# Editing a minibinder against a Striga pectinesterase inhibitor domain protein

The target is a pectinesterase inhibitor domain-containing protein from Striga.

Target sequence: MKGTTTLLILATFSHLSLVSYSREGDLITSICSEGPPLNKTSCECTISLANCGNHNDTSKAAFTCMGRFANKAAINATTHLWVVAKNLTNAKLAKFCVGHVNDAIDQLKGCAKLWKTNKSSDIDIINSKGSTAETYIDNCIDDYSDLGQSIPEVLQNSTGKAKDLINIMLAITNKI

Starting binder sequence: LSDFLDFDDIKDIVKSLVKDWKDGQFKGMSPEEFISFVRQMLKDLGGLSPEEIEELVEMAKKLI

Backbone model:
């Protein structure tokens, strides 16, 4: 009985805490449960950093807050990738990858402008631009593979992080 | 690039670069070479004053 009572109290306390902020938590879970390529835990941790529960009582407003956060996080990660690309030791592949990453950043900047205007008709455009940005990032990796070159670990990690954040933004656009 | 990044965003990018360097992902780069690389990348990024660049460089030095 004591172990059951303690477990019930902890579960009840956790549930009450979740209910106090549960609408944001439910929205995060719905986004991050989309499945591959998303990792559910990583996606939930990332979107929780946005702290979007203070912005609105509506699901659409919360998703817009989360989408702008994911977009900014993706720009940050893709800018880090840009720096990585400029330091690649193979000069030809570095030049190609920098060009691809610049094109990806341009697409993500386009998404950021559309998030600011907050038009429902722009969500499909944001999704398309995010998908295009991801294709440009993939081209860095594909260029290495196409030339039979070993992919540097820092490039693999940096592209992976940028793509993970873009995929979170895309999943958010799927809920709006 | 700097149109969509505030100073805190660039701090996070620099912290990520320091972590990559500590993890050995910039093989053969001495601490001095890495700091010079960071300074040059911050110049190339654009939109930062010389004072802001040196603040970020000093942060990188403290982290390495």

All structures and binding outcomes here are computed predictions, not measurements.

Variant 1. Ile13Thr edits the binder's first helix, where isoleucine rests against the target's Thr79 and His80. Computed binding goes down sharply, and the edit is dropped. The variant cannot be placed reliably on the target. Threonine is smaller and more polar, so it probably leaves a hydrophobic contact unfilled.

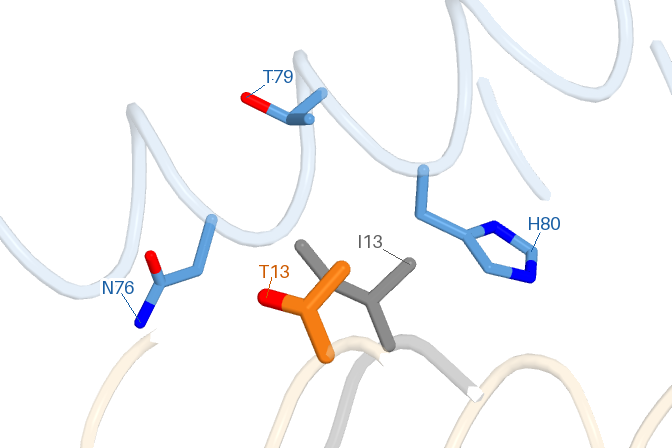
Ile13Thr beside target Asn76, Thr79 and His80, with the old side chain gray, the new one orange and the target's residues blue. In every panel, a dashed line is a polar contact in that particular model; the discussion ignores those that don't recur across predictions.

Variant 2. Leu45Asn replaces a second-helix leucine that only grazes the target's Thr79 and Trp82. It ranks far worse than the starting design, with no dependable binding arrangement. Such light contact hardly explains the loss; the leucine may also support the binder's own hydrophobic core.

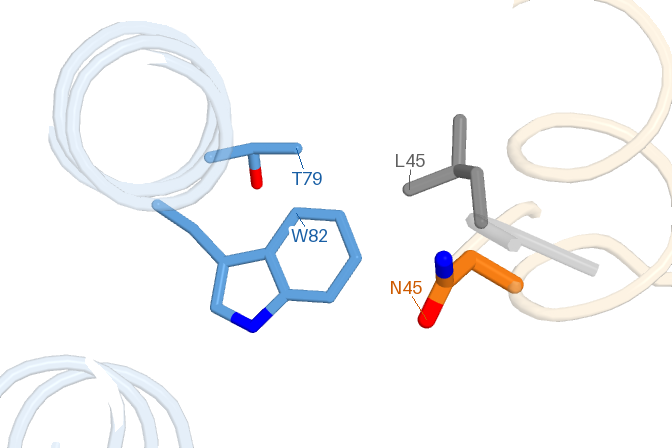
Leu45Asn with target Thr79 and Trp82.

Variant 3. Asp44Tyr changes the neighboring residue, which forms a salt bridge with the target's Lys86. The variant comes out behind in the prediction, and its placement is uncertain. A neutral ring cannot supply that charge pairing, which plausibly contributes.

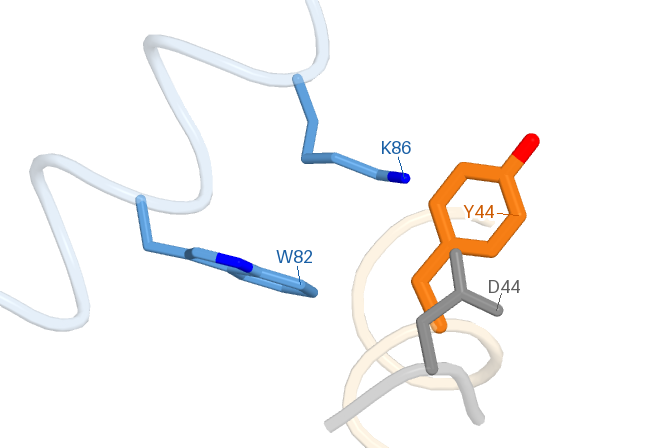
Asp44Tyr with target Trp82 and Lys86.

Variant 4. Leu17Pro alters a first-helix residue lying against the target's His80 and Val83. It ranks worse, leaving the starting design in front. No trustworthy complex emerges. Proline lacks the backbone NH that a helix needs, so it likely distorts the helix as well as removing leucine's contacts.

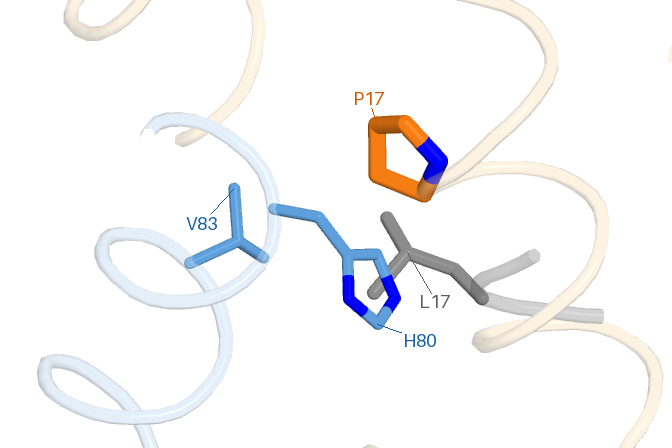
Leu17Pro with target His80 and Val83.

Variant 5. Asp20Glu lengthens a first-helix side chain that hydrogen-bonds to the target's His80 and touches Val154. Computed binding goes up substantially, making this the best design so far. Glutamate keeps both interactions and also lies against His80. Its extra methylene probably lets the acid reach the histidine more comfortably.

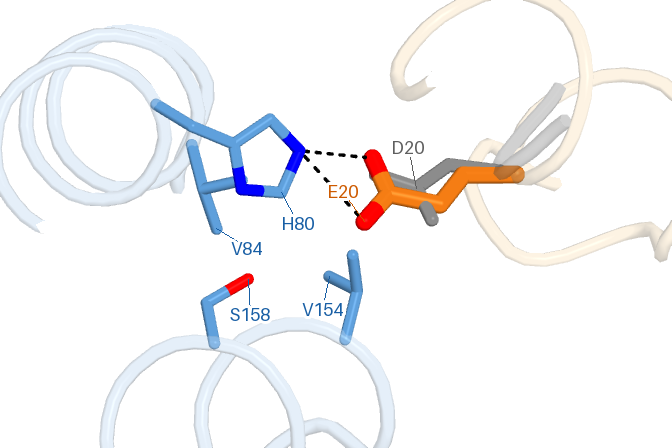
Asp20Glu among target His80, Val84, Val154 and Ser158.

Variant 6. Gln25Glu edits the loop between the binder's helices. In the best design so far, glutamine touches the target's Glu153 and Val154, hydrogen-bonding to the former and to the backbone of the latter. The variant falls far behind in the prediction and is discarded. The Val154 contacts survive, but the bond to Glu153 gives way to two neighboring negative charges. Losing the neutral, hydrogen-donating amide is the likely cost.

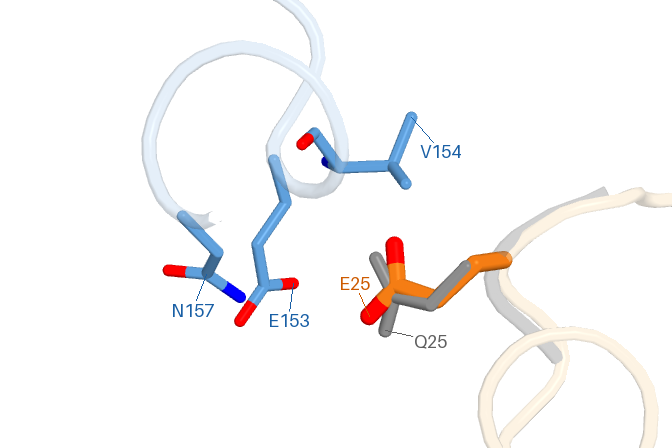
Gln25Glu with target Glu153, Val154 and Asn157.

Variant 7. Phe37Trp enlarges a second-helix ring that sits against the target's Val83 and Asn87. It ranks worse and is not kept. Tryptophan touches the same two residues, so the contacts offer no explanation, though extra bulk may be awkward here.

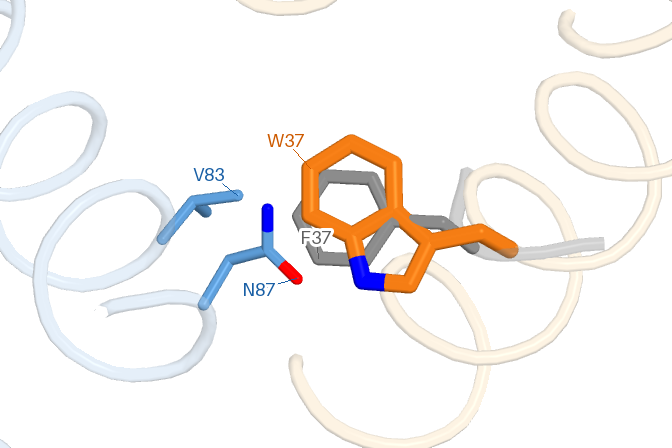
Phe37Trp with target Val83 and Asn87.

Variant 8. Gly28Pro changes a loop residue with no lasting target contact, while Phe37Ala removes the ring against Val83 and Asn87. The pair comes out far ahead in the prediction, and both join Asp20Glu in the best design so far. Ala37 only brushes Asn87, but the binder's Phe26 now reaches Val84, and its Lys27 lies against Asn87 with a backbone-to-backbone hydrogen bond. Gln25 loses its contacts with Glu153. Proline may stiffen the loop while alanine makes room for it to settle, but neither edit can be credited alone.

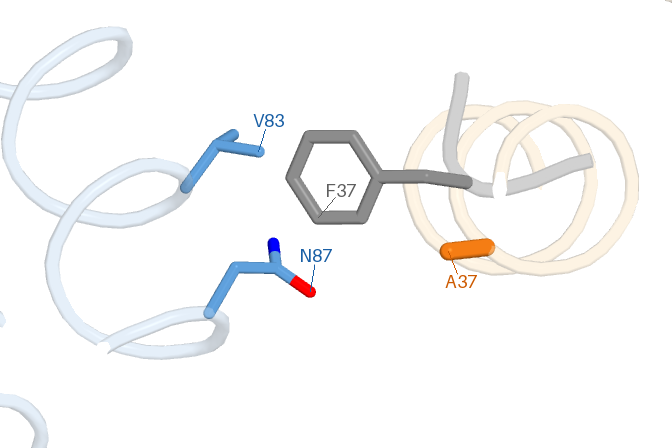
Phe37Ala with target Val83 and Asn87.

Variant 9. Ser16Ile edits a first-helix serine that skims the target's His80, and Phe26Ala trims the loop ring resting on Val84 and Asn87. Computed binding drops steeply, so neither is kept. Ile16 gains contact with His80, but Ala26 holds no steady contact. The binder's Gln25 loses its bond to the Val154 backbone, and Lys27 leaves Asn87 for Thr89. This suggests that Phe26 anchors the loop, although the edits are not tested separately.

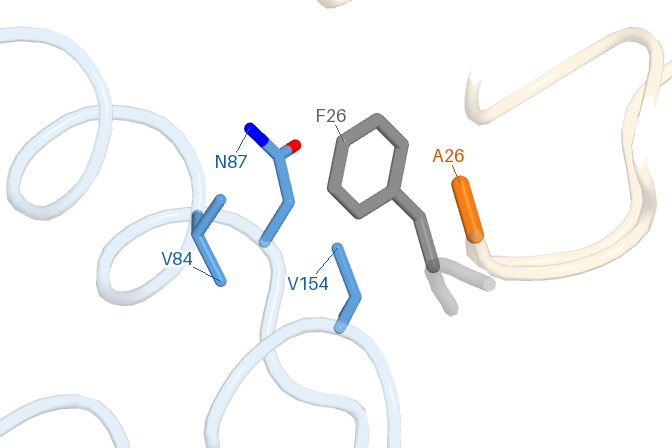
Phe26Ala with target Val84, Asn87 and Val154.

Variant 10. Lys27Leu replaces the loop residue that touches the target's Asn87 and bonds to its backbone, and Ala37Phe restores the ring where alanine scarcely meets Asn87. The variant ranks far worse than the best design so far. Phe37 regains Val83 and Asn87, and the binder's Phe4 picks up Lys113. However, Leu27 lies against Thr89 instead of Asn87, and the binder's Met29 also loses Asn87. The returning ring may crowd out the loop, or leucine may redirect it.

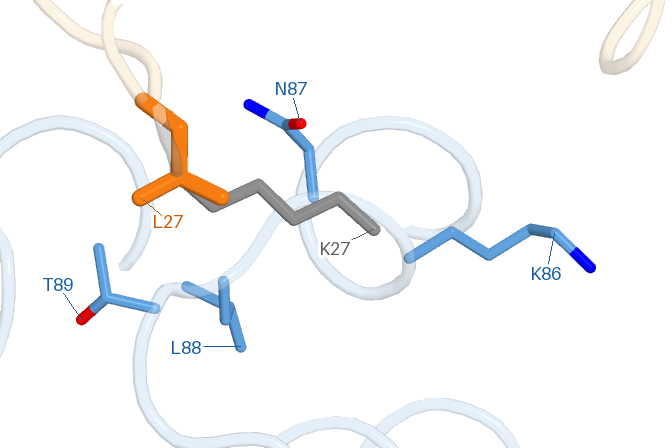
Lys27Leu with target Lys86, Asn87, Leu88 and Thr89.

Variant 11. Asp9Ser removes a first-helix acid that forms a salt bridge with the target's Lys72 and a hydrogen bond with Asn76. Glu20Lys reverses the charge that meets His80, beside Val154. Together they land far behind in the prediction, without a reliable docking position. Serine cannot form the salt bridge and lysine cannot accept a hydrogen bond from histidine, so either could be responsible.

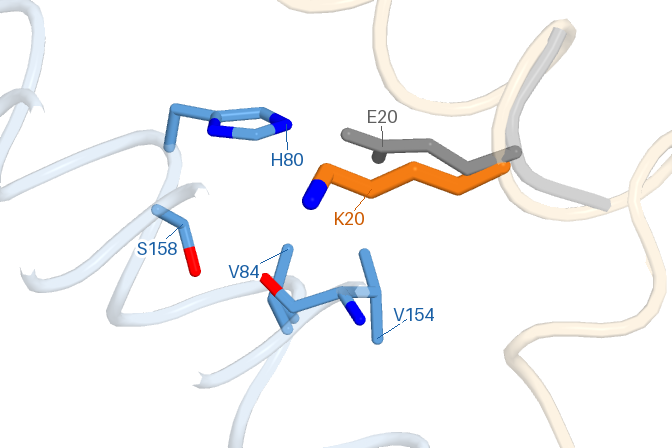
Glu20Lys, laid onto the earlier design's pose, with target His80, Val84, Val154 and Ser158.

Variant 12. Ile13Arg replaces the isoleucine against the target's Thr79 and His80, and Leu45Phe enlarges a leucine that now rests on Trp82. Computed binding goes down heavily, and the complex is poorly defined. Like threonine earlier, arginine brings polarity to a site that seems to favor a hydrophobic side chain, though Phe45 may also fit badly.

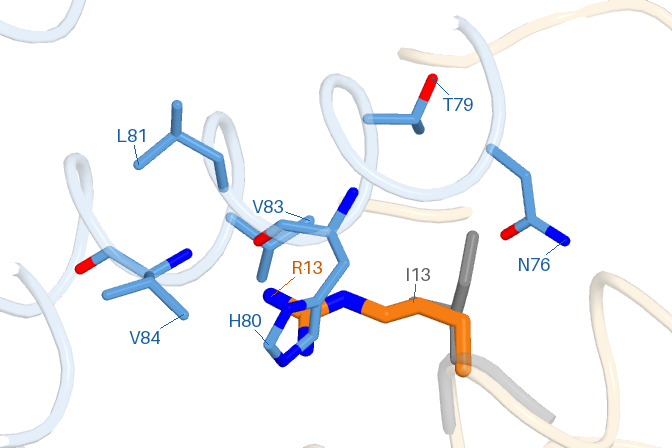
Ile13Arg, laid onto the earlier design's pose, with target residues including Asn76, Thr79, His80 and Val83.

Variant 13. Gln25Glu is tried again, now that glutamine touches only the target's Val154 and hydrogen-bonds to its backbone. It ranks far worse. Glu25 still touches Val154 but loses the hydrogen bond, and the binder's distant Asp9 loses its hold on Asn76. With both backgrounds giving the same result, the neutral amide appears better suited here than an acid.

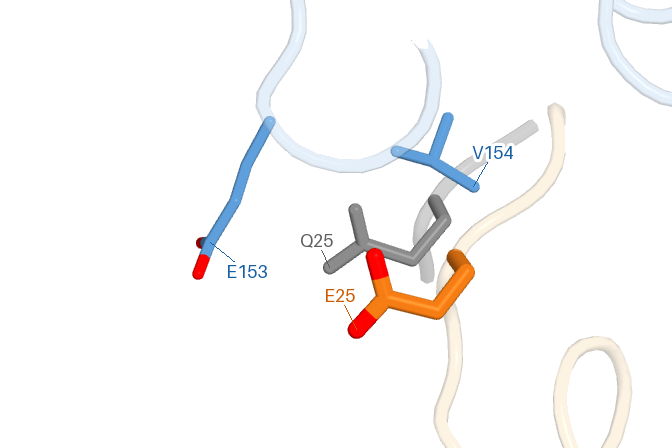
Gln25Glu with target Glu153 and Val154.

Variant 14. Glu20Arg replaces the acid contacting the target's His80 and Val154, while Phe26Leu shrinks the ring on Val84 and Asn87. The prediction puts this variant far behind and gives it no credible placement. The result echoes the earlier losses with a basic residue at 20 and a smaller one at 26, but their shares cannot be separated.

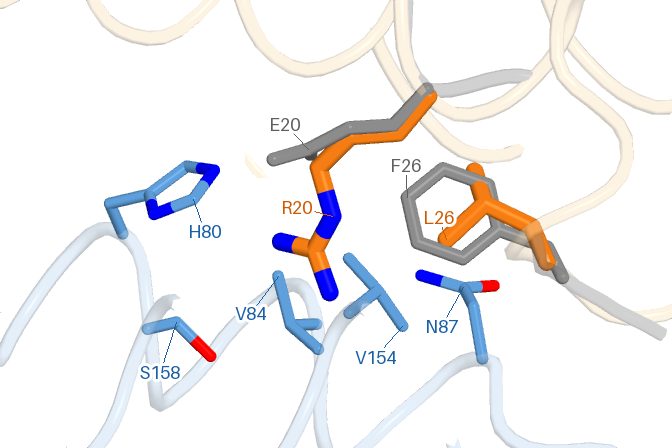
Glu20Arg and Phe26Leu, laid onto the earlier design's pose, with target His80, Val84, Asn87, Val154 and Ser158.

Variant 15. Phe4Asp edits the binder's N-terminal loop, where the ring nestles against the target's Ile75, Lys109 and Ala112. Ile13Ser shortens the side chain on Thr79 and His80. Computed binding falls a long way, and the binder's position becomes uncertain. Both edits strip away hydrophobic surface, a loss that the nearby target lysines apparently cannot offset by attracting aspartate.

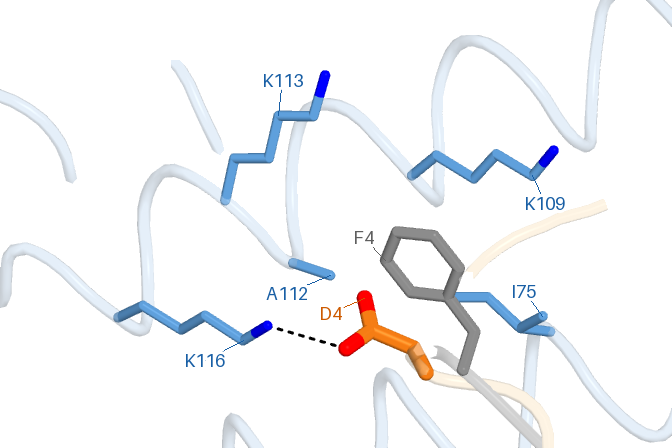
Phe4Asp with target Ile75, Lys109, Ala112, Lys113 and Lys116.

Variant 16. Asp6Tyr removes the N-terminal loop's salt bridge to the target's Lys72, and Gln25Lys replaces the amide bonded to the Val154 backbone. The variant ranks far worse, with no well-supported complex. Losing the charge pair, placing a charge at 25, or both could account for it.

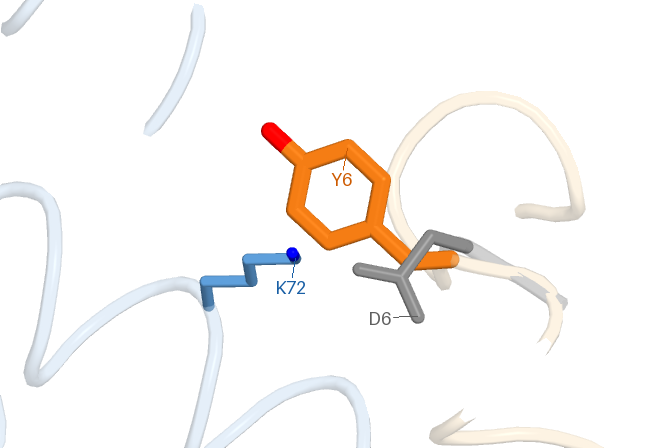
Asp6Tyr, laid onto the earlier design's pose, with target Lys72.

The best design overall is variant 8, which carries Asp20Glu, Gly28Pro and Phe37Ala. It ranks far better than the start, and its interface is predicted with confidence.

Final binder sequence: LSDFLDFDDIKDIVKSLVKEWKDGQFKPMSPEEFISAVRQMLKDLGGLSPEEIEELVEMAKKLI

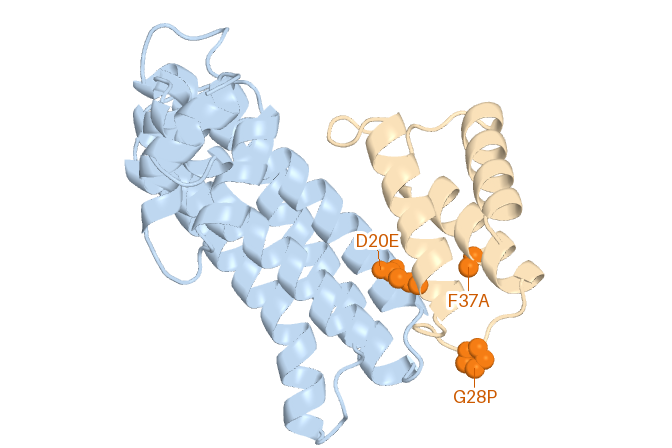
The final complex, with the target pale blue, the binder pale orange and the side chains that differ from the start as orange spheres.

Against this target, the predictions favor hydrophobic side chains along its helical face. The binder's Phe4 and Leu5 cover the region around Ile75, Ile13 and Leu17 cover Thr79, His80 and Val83, and Met41 and Leu45 meet Val83 and Trp82, respectively. They also favor acids at binder positions 6 and 9 facing Lys72, and glutamate over aspartate at 20 facing His80. Asp44 ranks above tyrosine, although in the final model it rests on Trp82 rather than pairing with Lys86.

In the binder's central loop, the predictions favor neutral Gln25 at the target's Val154, aromatic Phe26 on Val84 and Asn87, and Lys27 bonded to the Asn87 backbone, together with the Pro28 and Ala37 pairing. They disfavor polar residues at 13 or 45, proline at 17, an acid at 25 and tryptophan at 37. Basic residues at 20 and smaller side chains at 26 also look unfavorable, though that evidence comes only from paired edits.